# Design review: a minibinder for the EFHC2 DM10 domain

The target is the DM10 domain of EF-hand domain-containing family member C2 from Danio rerio.

Target sequence: VSNVLRFVGKMLTDSPVDKERVFIICFYLTDDTIAVFEPPQRNSGVIGGKFLERGRVKKPGQELFKSEMSEYFTAQDLYVGAHLLLNSQPFQLVDADDFTFSYMEQHA

Starting binder sequence: SEEEEIMAFLREFGRRHPEAALRLLREIAREDAESGPFIREVMERTAGLSPRKQVAVFLFVARPDQQFGLLRSLARRARRYVRAQ

Predicted starting complex, target first:
Amino acid sequence: VSNVLRFVGKMLTDSPVDKERVFIICFYLTDDTIAVFEPPQRNSGVIGGKFLERGRVKKPGQELFKSEMSEYFTAQDLYVGAHLLLNSQPFQLVDADDFTFSYMEQHA
Amino acid sequence: SEEEEIMAFLREFGRRHPEAALRLLREIAREDAESGPFIREVMERTAGLSPRKQVAVFLFVARPDQQFGLLRSLARRARRYVRAQ
Repeated sequence: VSNVLRFVGKMLTDSPVDKERVFIICFYLTDDTIAVFEPPQRNSGVIGGKFLERGRVKKPGQELFKSEMSEYFTAQDLYVGAHLLLNSQPFQLVDADDFTFSYMEQHA
Repeated sequence: SEEEEIMAFLREFGRRHPEAALRLLREIAREDAESGPFIREVMERTAGLSPRKQVAVFLFVARPDQQFGLLRSLARRARRYVRAQ
């Protein structure tokens, strides 16, 4: 919908079990908060559920393609290819929904 | 401003000619040692996306205040491409 950026994320990990996990990262444009949900996967035994409660998330230092930092993530920090630290786990964003790509095109 | 004009042009170019945009970016990456690593990293991280989506991400992350020379070079090449069509 028009106020939420939605991405697919994958853990950056050597664990074969964790490599199969898939996450949905939602960034809420209204208040710059993030929520992360793990959908269930019958074929891998993943139960799923809420991975990170909705809230403002602090950045871990440097974003790969950005030269300035804020203390918290903003929409500018989120794009396909970005590396994020979420719930103390490193992720790469690997896809996004159509609205999110349109947002990126419009705010380039 | 010049920045706004370049970005507006590049957004439209990426929509209409995404494969050409990627080819031009690869040309710049081969020829410009300063911007080459940045271009290659973005392209590697977005390799699974359609060409149009790859260009969209590139333009989103290549901020004019950090990458204006690269963006101006891309715009110059893109204008030549359009004239040759």

All structures and changes in binding described here are computed, not measured.

## Helices 3 and 4

Round 1 changes the binder's M to L at position 7, E to D at 19, V to W at 42 and R to N at 45. Predicted affinity falls sharply. In the starting design, binder M7 on helix 1 rests against target A108, while R45 on helix 3 lies against target G81 and H83 and hydrogen-bonds to the G81 backbone. The other edited positions have no steady partner. The variant cannot be placed reliably, and no single substitution can be blamed.

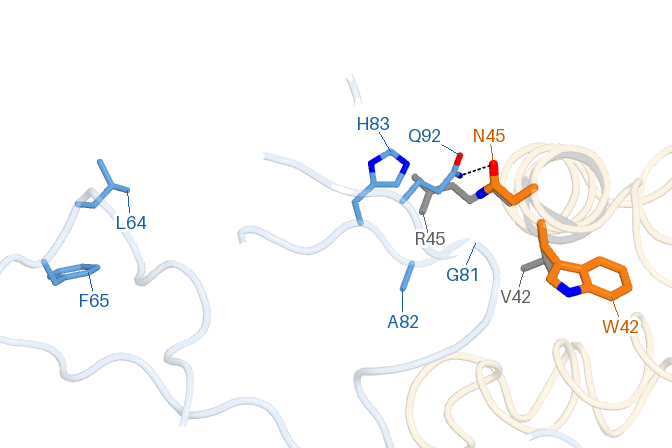
R to N at 45 and V to W at 42 near target G81, H83 and Q92, with old side chains gray, new ones orange and target residues blue. Here and below, any dashes link polar atoms that lie close in one sampled model; the text goes by what most predictions agree on, which may be fewer bonds.

Round 2 pairs R to A at position 45 with Q to G at loop position 66. The calculation strongly disfavors the pair. Alanine cannot make the arginine's hydrogen bond, and glycine may loosen the loop, although binder Q66 has no steady target contact. Without a dependable binding mode, either explanation is conjecture.

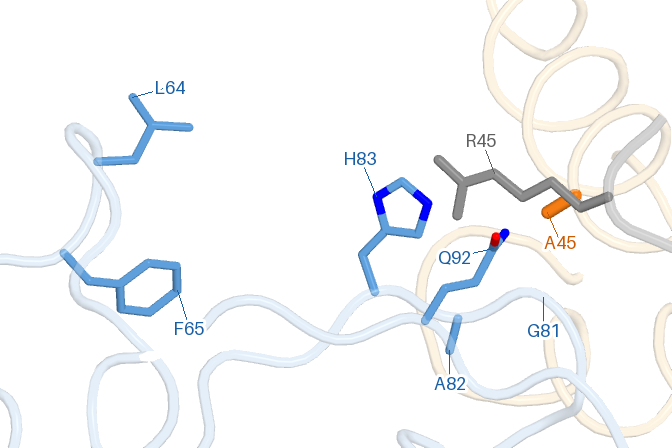
R to A at 45, with target G81, A82 and H83.

Round 3 makes K to V at position 53, F to M at 60, R to D at 63 and Q to N at 66. By the model, binding is much less likely. On the original helix 4, K53 lies against target F101, F60 sits among target Q76, Y79, M104 and H107, and R63 hydrogen-bonds to target Q76. The variant removes a charge, reverses another and drops an aromatic ring all at once, and its placement is uncertain.

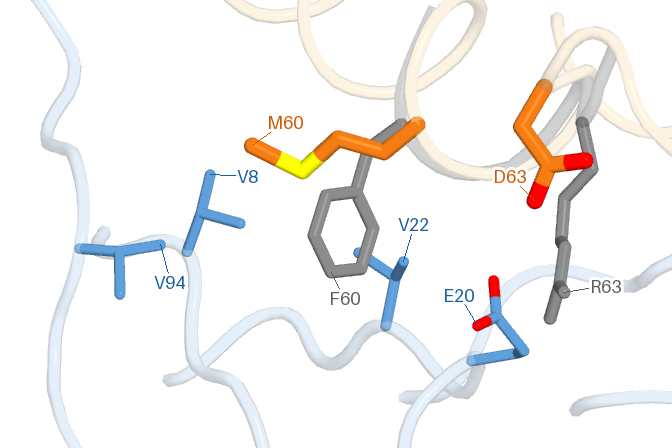
F to M at 60 and R to D at 63, with the old binder overlaid on the new pose near target V8, E20, V22 and V94.

Round 4 combines R to V at position 45 with F to V at 60. This is expected to reduce affinity greatly, and no clear docking emerges. Valine is short and a poor helix former, so it may fail to fill the space that binder F60 occupies by target Y79 and M104. The two effects cannot be separated.

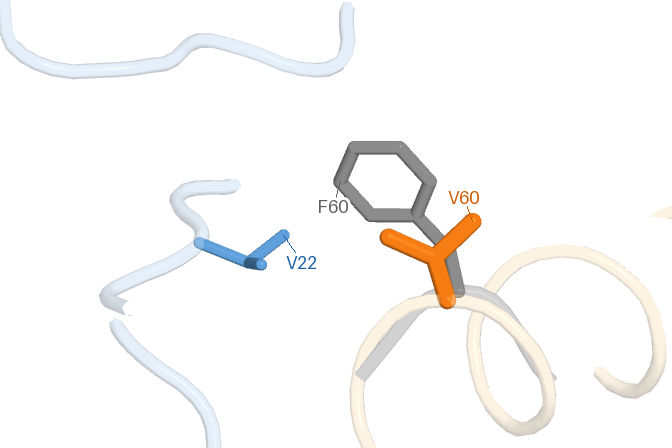
F to V at 60 near target V22, with the old binder superposed on the new pose.

Round 5 tries R to H at position 45 and R to Q at 63. Predicted affinity drops steeply. Both replacements can hydrogen-bond, but neither offers target G81 or Q76 the reach and steady charge of arginine. The modelled complex is too uncertain to show which loss matters.

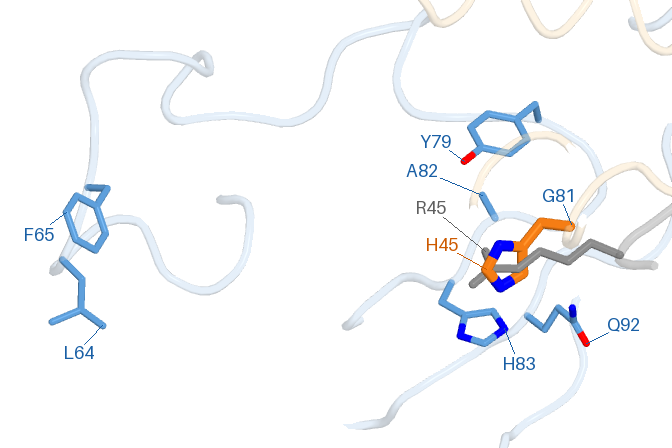
R to H at 45, with target Y79, G81 and H83.

Round 6 introduces S to L at position 35, R to A at 45, L to F at 49 and V to T at 61. The set is heavily disfavored by the calculation. Originally, binder S35 has no steady partner, loop residue L49 touches target V80 and F101, and V61 meets target Y79. Extra bulk or polarity could disturb these hydrophobic contacts, but there is no trustworthy pose to check.

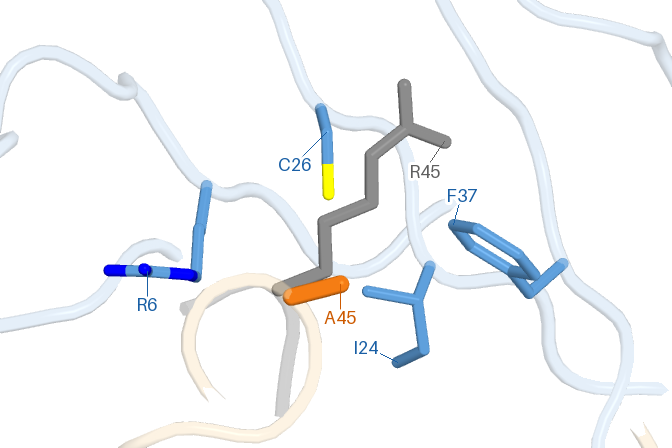
R to A at 45, with the old binder overlaid on the new pose near target R6, I24, C26 and F37.

## Helix 4 and its flanking loops

Round 7 makes one substitution, R to L at position 63. The design is far less likely to bind, by the model. Leucine's side chain cannot hydrogen-bond to target Q76, and the binder loses its defined placement. Because the change is isolated, it suggests that this site needs arginine's polarity, charge or reach.

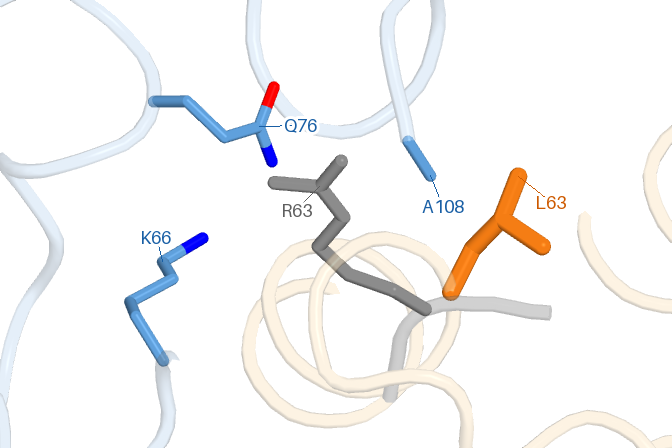
R to L at 63, with target K66, Q76 and A108.

Round 8 changes Q to S at position 66. Predicted affinity is essentially unchanged. Neither loop residue engages the target steadily. Elsewhere, binder K53 gains a salt bridge to target D98, T46 meets target V80, and V57 shifts from target M104 to V80, with no net benefit. The substitution is not kept.

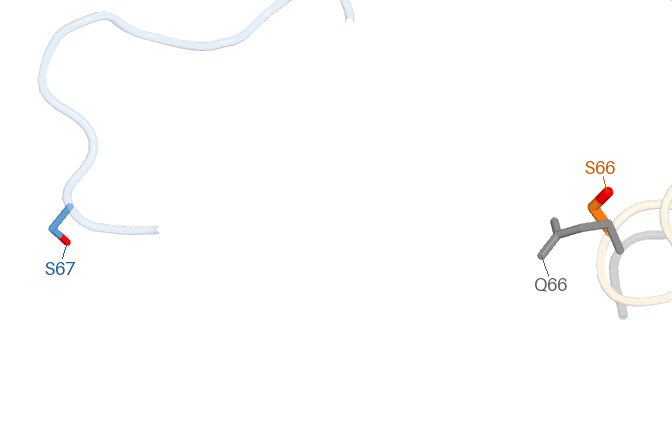
Q to S at 66, beside target S67.

Round 9 joins L to A at position 49 with V to M at 57. The calculation disfavors this by a wide margin. Alanine may leave a gap by target V80 and F101, or methionine may crowd target M104, but the pose is too doubtful to tell. The starting sequence remains the working design.

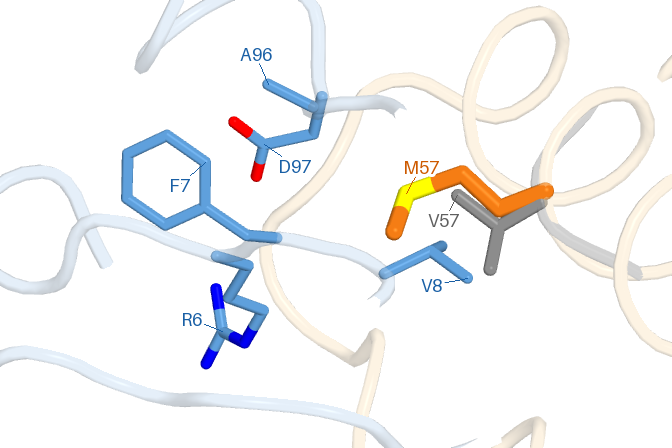
V to M at 57, with the old binder superposed on the new pose near target R6, F7, V8, A96 and D97.

Round 10 makes P to Q at position 64 and R to A at 80. Predicted affinity rises, and both enter the working design. Binder P64 has no steady contact, whereas Q64 lies against target Q76 and hydrogen-bonds to its backbone. Removing proline may also steady helix 4. Position 80, on helix 5, stays out of contact, so Q64 is the likelier cause, though it is not tested alone. Binder R11, R15 and T46 also gain contact with target Q106, E105 and V80, respectively.

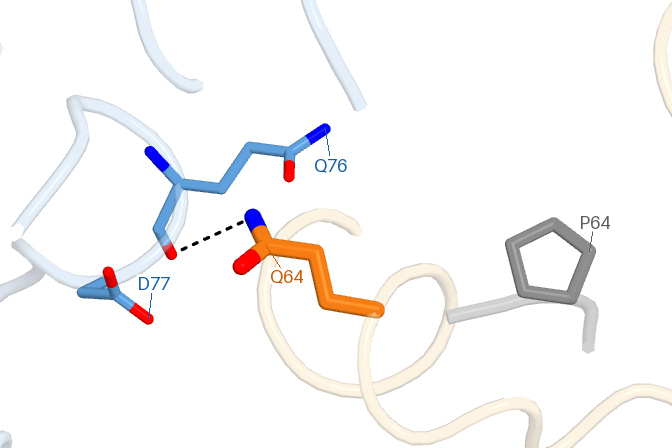
P to Q at 64 by target Q76 and D77, with the old binder overlaid on the new pose.

## The interface rim and helix 3

Round 11 brings E to R at position 44, D to K at 65, S to E at 73 and V to L at 82. The calculation slightly favors the set, and all four are carried forward. None of the old residues contacts the target steadily, and among the new ones only K65 grazes target Y79. The contacts do not explain this small gain.

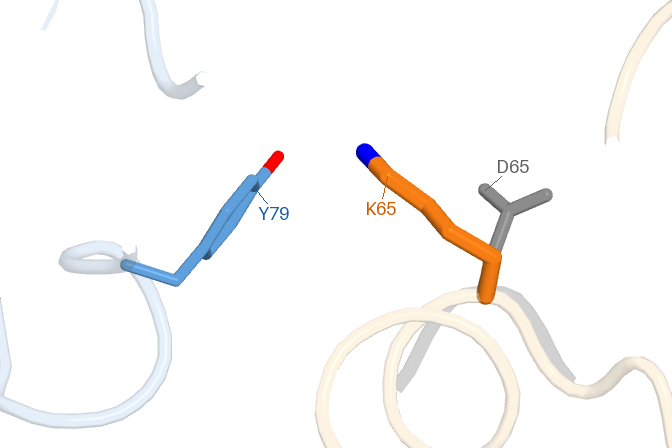
D to K at 65, beside target Y79.

Round 12 changes R to P at position 45. This is expected to enhance affinity, and it joins the working design. Proline stays against target G81 but gives up the hydrogen bond there and the contact with target H83. Binder T46 and V57 ease away from target V80, while the bond from Q64 to the target Q76 backbone is re-established. Proline may reshape this part of helix 3 and adjust how the binder sits. Arginine is evidently dispensable in this background, so the earlier losses involving position 45, all with other substitutions, cannot simply be assigned to its hydrogen bond.

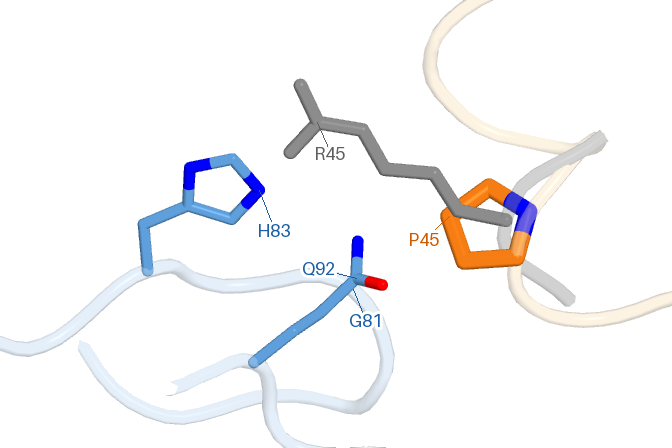
R to P at 45, with target G81, H83 and Q92.

Round 13 tries T to F at position 46. Predicted affinity holds about level, and threonine stays. The ring turns a marginal contact with target V80 into a fuller one, but binder L49 loses that same partner and Q64 loses its bond to the target backbone. The gains and losses plausibly cancel.

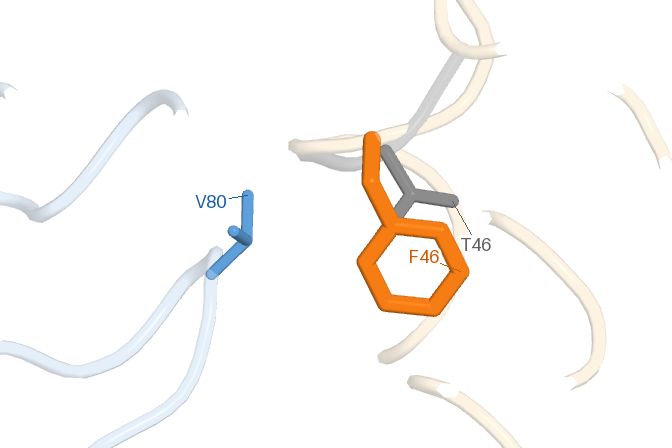
T to F at 46, beside target V80.

## The hydrophobic patch and its polar border

Round 14 combines K to R at position 53 with F to H at 60. Predicted affinity falls, and neither is kept. Like K53 in the working design, R53 forms a salt bridge with target D98 and lies against target F101. Binder H60 keeps target Q76, Y79 and M104 and adds a hydrogen bond to the Q76 backbone, but loses H107. Binder Q64 gains a bond to target D77, while M7 and R11 lose packing at the target's C-terminal end. The smaller, more polar ring is the likelier culprit, and the added hydrogen bonds apparently do not compensate.

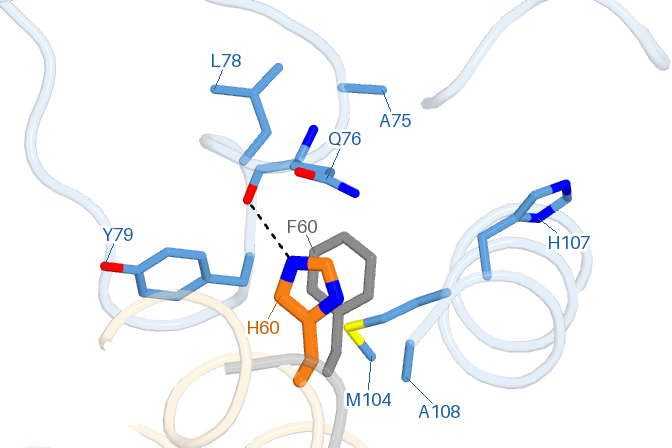
F to H at 60 among target Q76, Y79, M104 and H107.

Round 15 makes R to L at position 15 and F to N at 60. By the model, binding becomes much less likely, and the working design stands. On helix 1, L15 only brushes target E105, where arginine makes a salt bridge. Binder N60 retains only target M104 from the phenylalanine's partners. Binder R52 also loses its salt bridge to target E105, although R11 moves toward that residue. Weaker charge pairing and poorer hydrophobic filling probably both contribute.

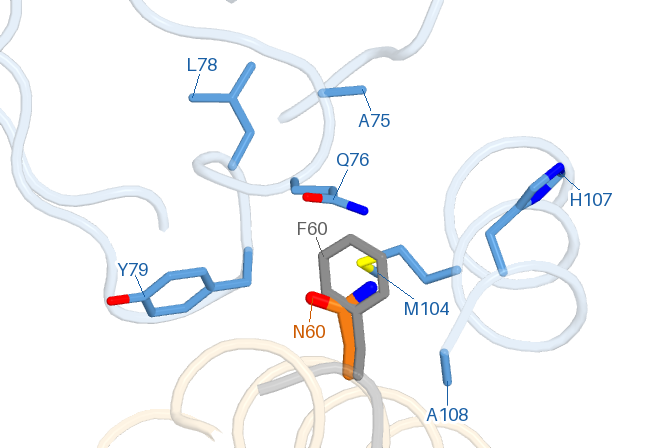
F to N at 60, with target Q76, Y79, M104 and H107.

Round 16 changes L to S at position 49. The calculation is about neutral, and leucine is retained. Serine gives up target V80 and only skims F101, but binder P45 and T46 close in on target V80, and Q64 gains a hydrogen bond to target Q76. These adjustments appear to cover for the smaller side chain.

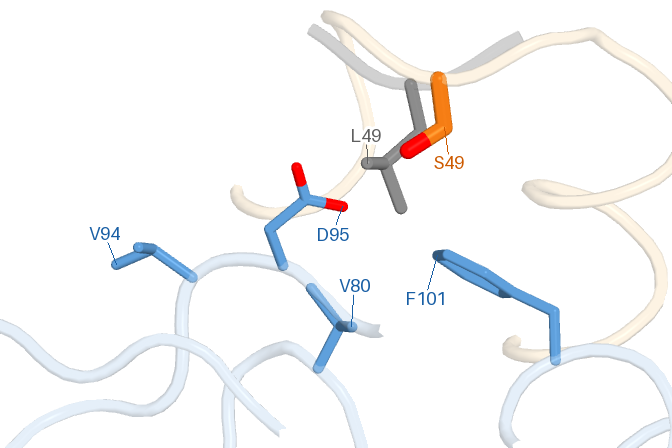
L to S at 49, with target V80, V94, D95 and F101.

## The interface as a whole

The best design is the working design from round 12, which carries the substitutions of rounds 10, 11 and 12. Its predicted affinity is far above that of the start, and its interface is modelled with confidence.

Final binder sequence: SEEEEIMAFLREFGRRHPEAALRLLREIAREDAESGPFIREVMRPTAGLSPRKQVAVFLFVARQKQQFGLLRELARRARAYLRAQ

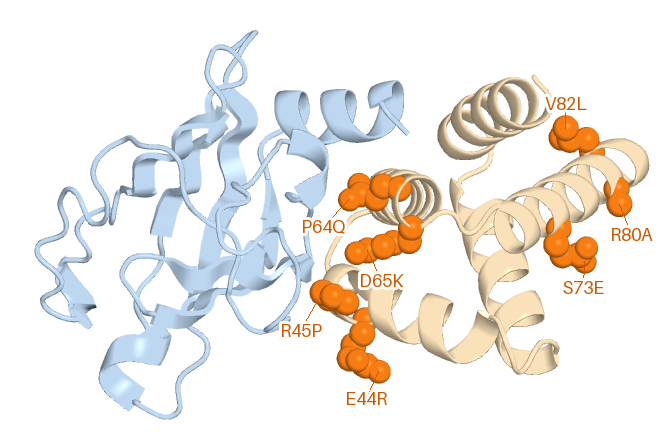
The final complex, with the target pale blue, the binder pale orange and side chains that differ from the start as orange spheres.

The predictions favor a binder whose helix 4 covers the target's hydrophobic patch. A large nonpolar ring at binder position 60 sits among target Q76, Y79, M104 and H107, flanked by compact valines at 57 and 61. Around this center, positive side chains meet target acids: binder R15 and R52 pair with E105, and binder K53 with D98. Binder M7, R11 and R63 hold target A108, with R63 now bonding to that backbone instead of target Q76.

The calculation also favors proline at binder position 45, against target G81, and probably glutamine at 64, where it can reach the target Q76 backbone. Binder positions 46, 49 and 66 each tolerate the one substitution tested alone, without gain.

The clearest change to avoid is leucine in place of binder R63. Smaller or more polar residues at 60, and loss of the positive charge at 15, also look risky: every such variant is disfavored by the calculation, though always alongside other substitutions.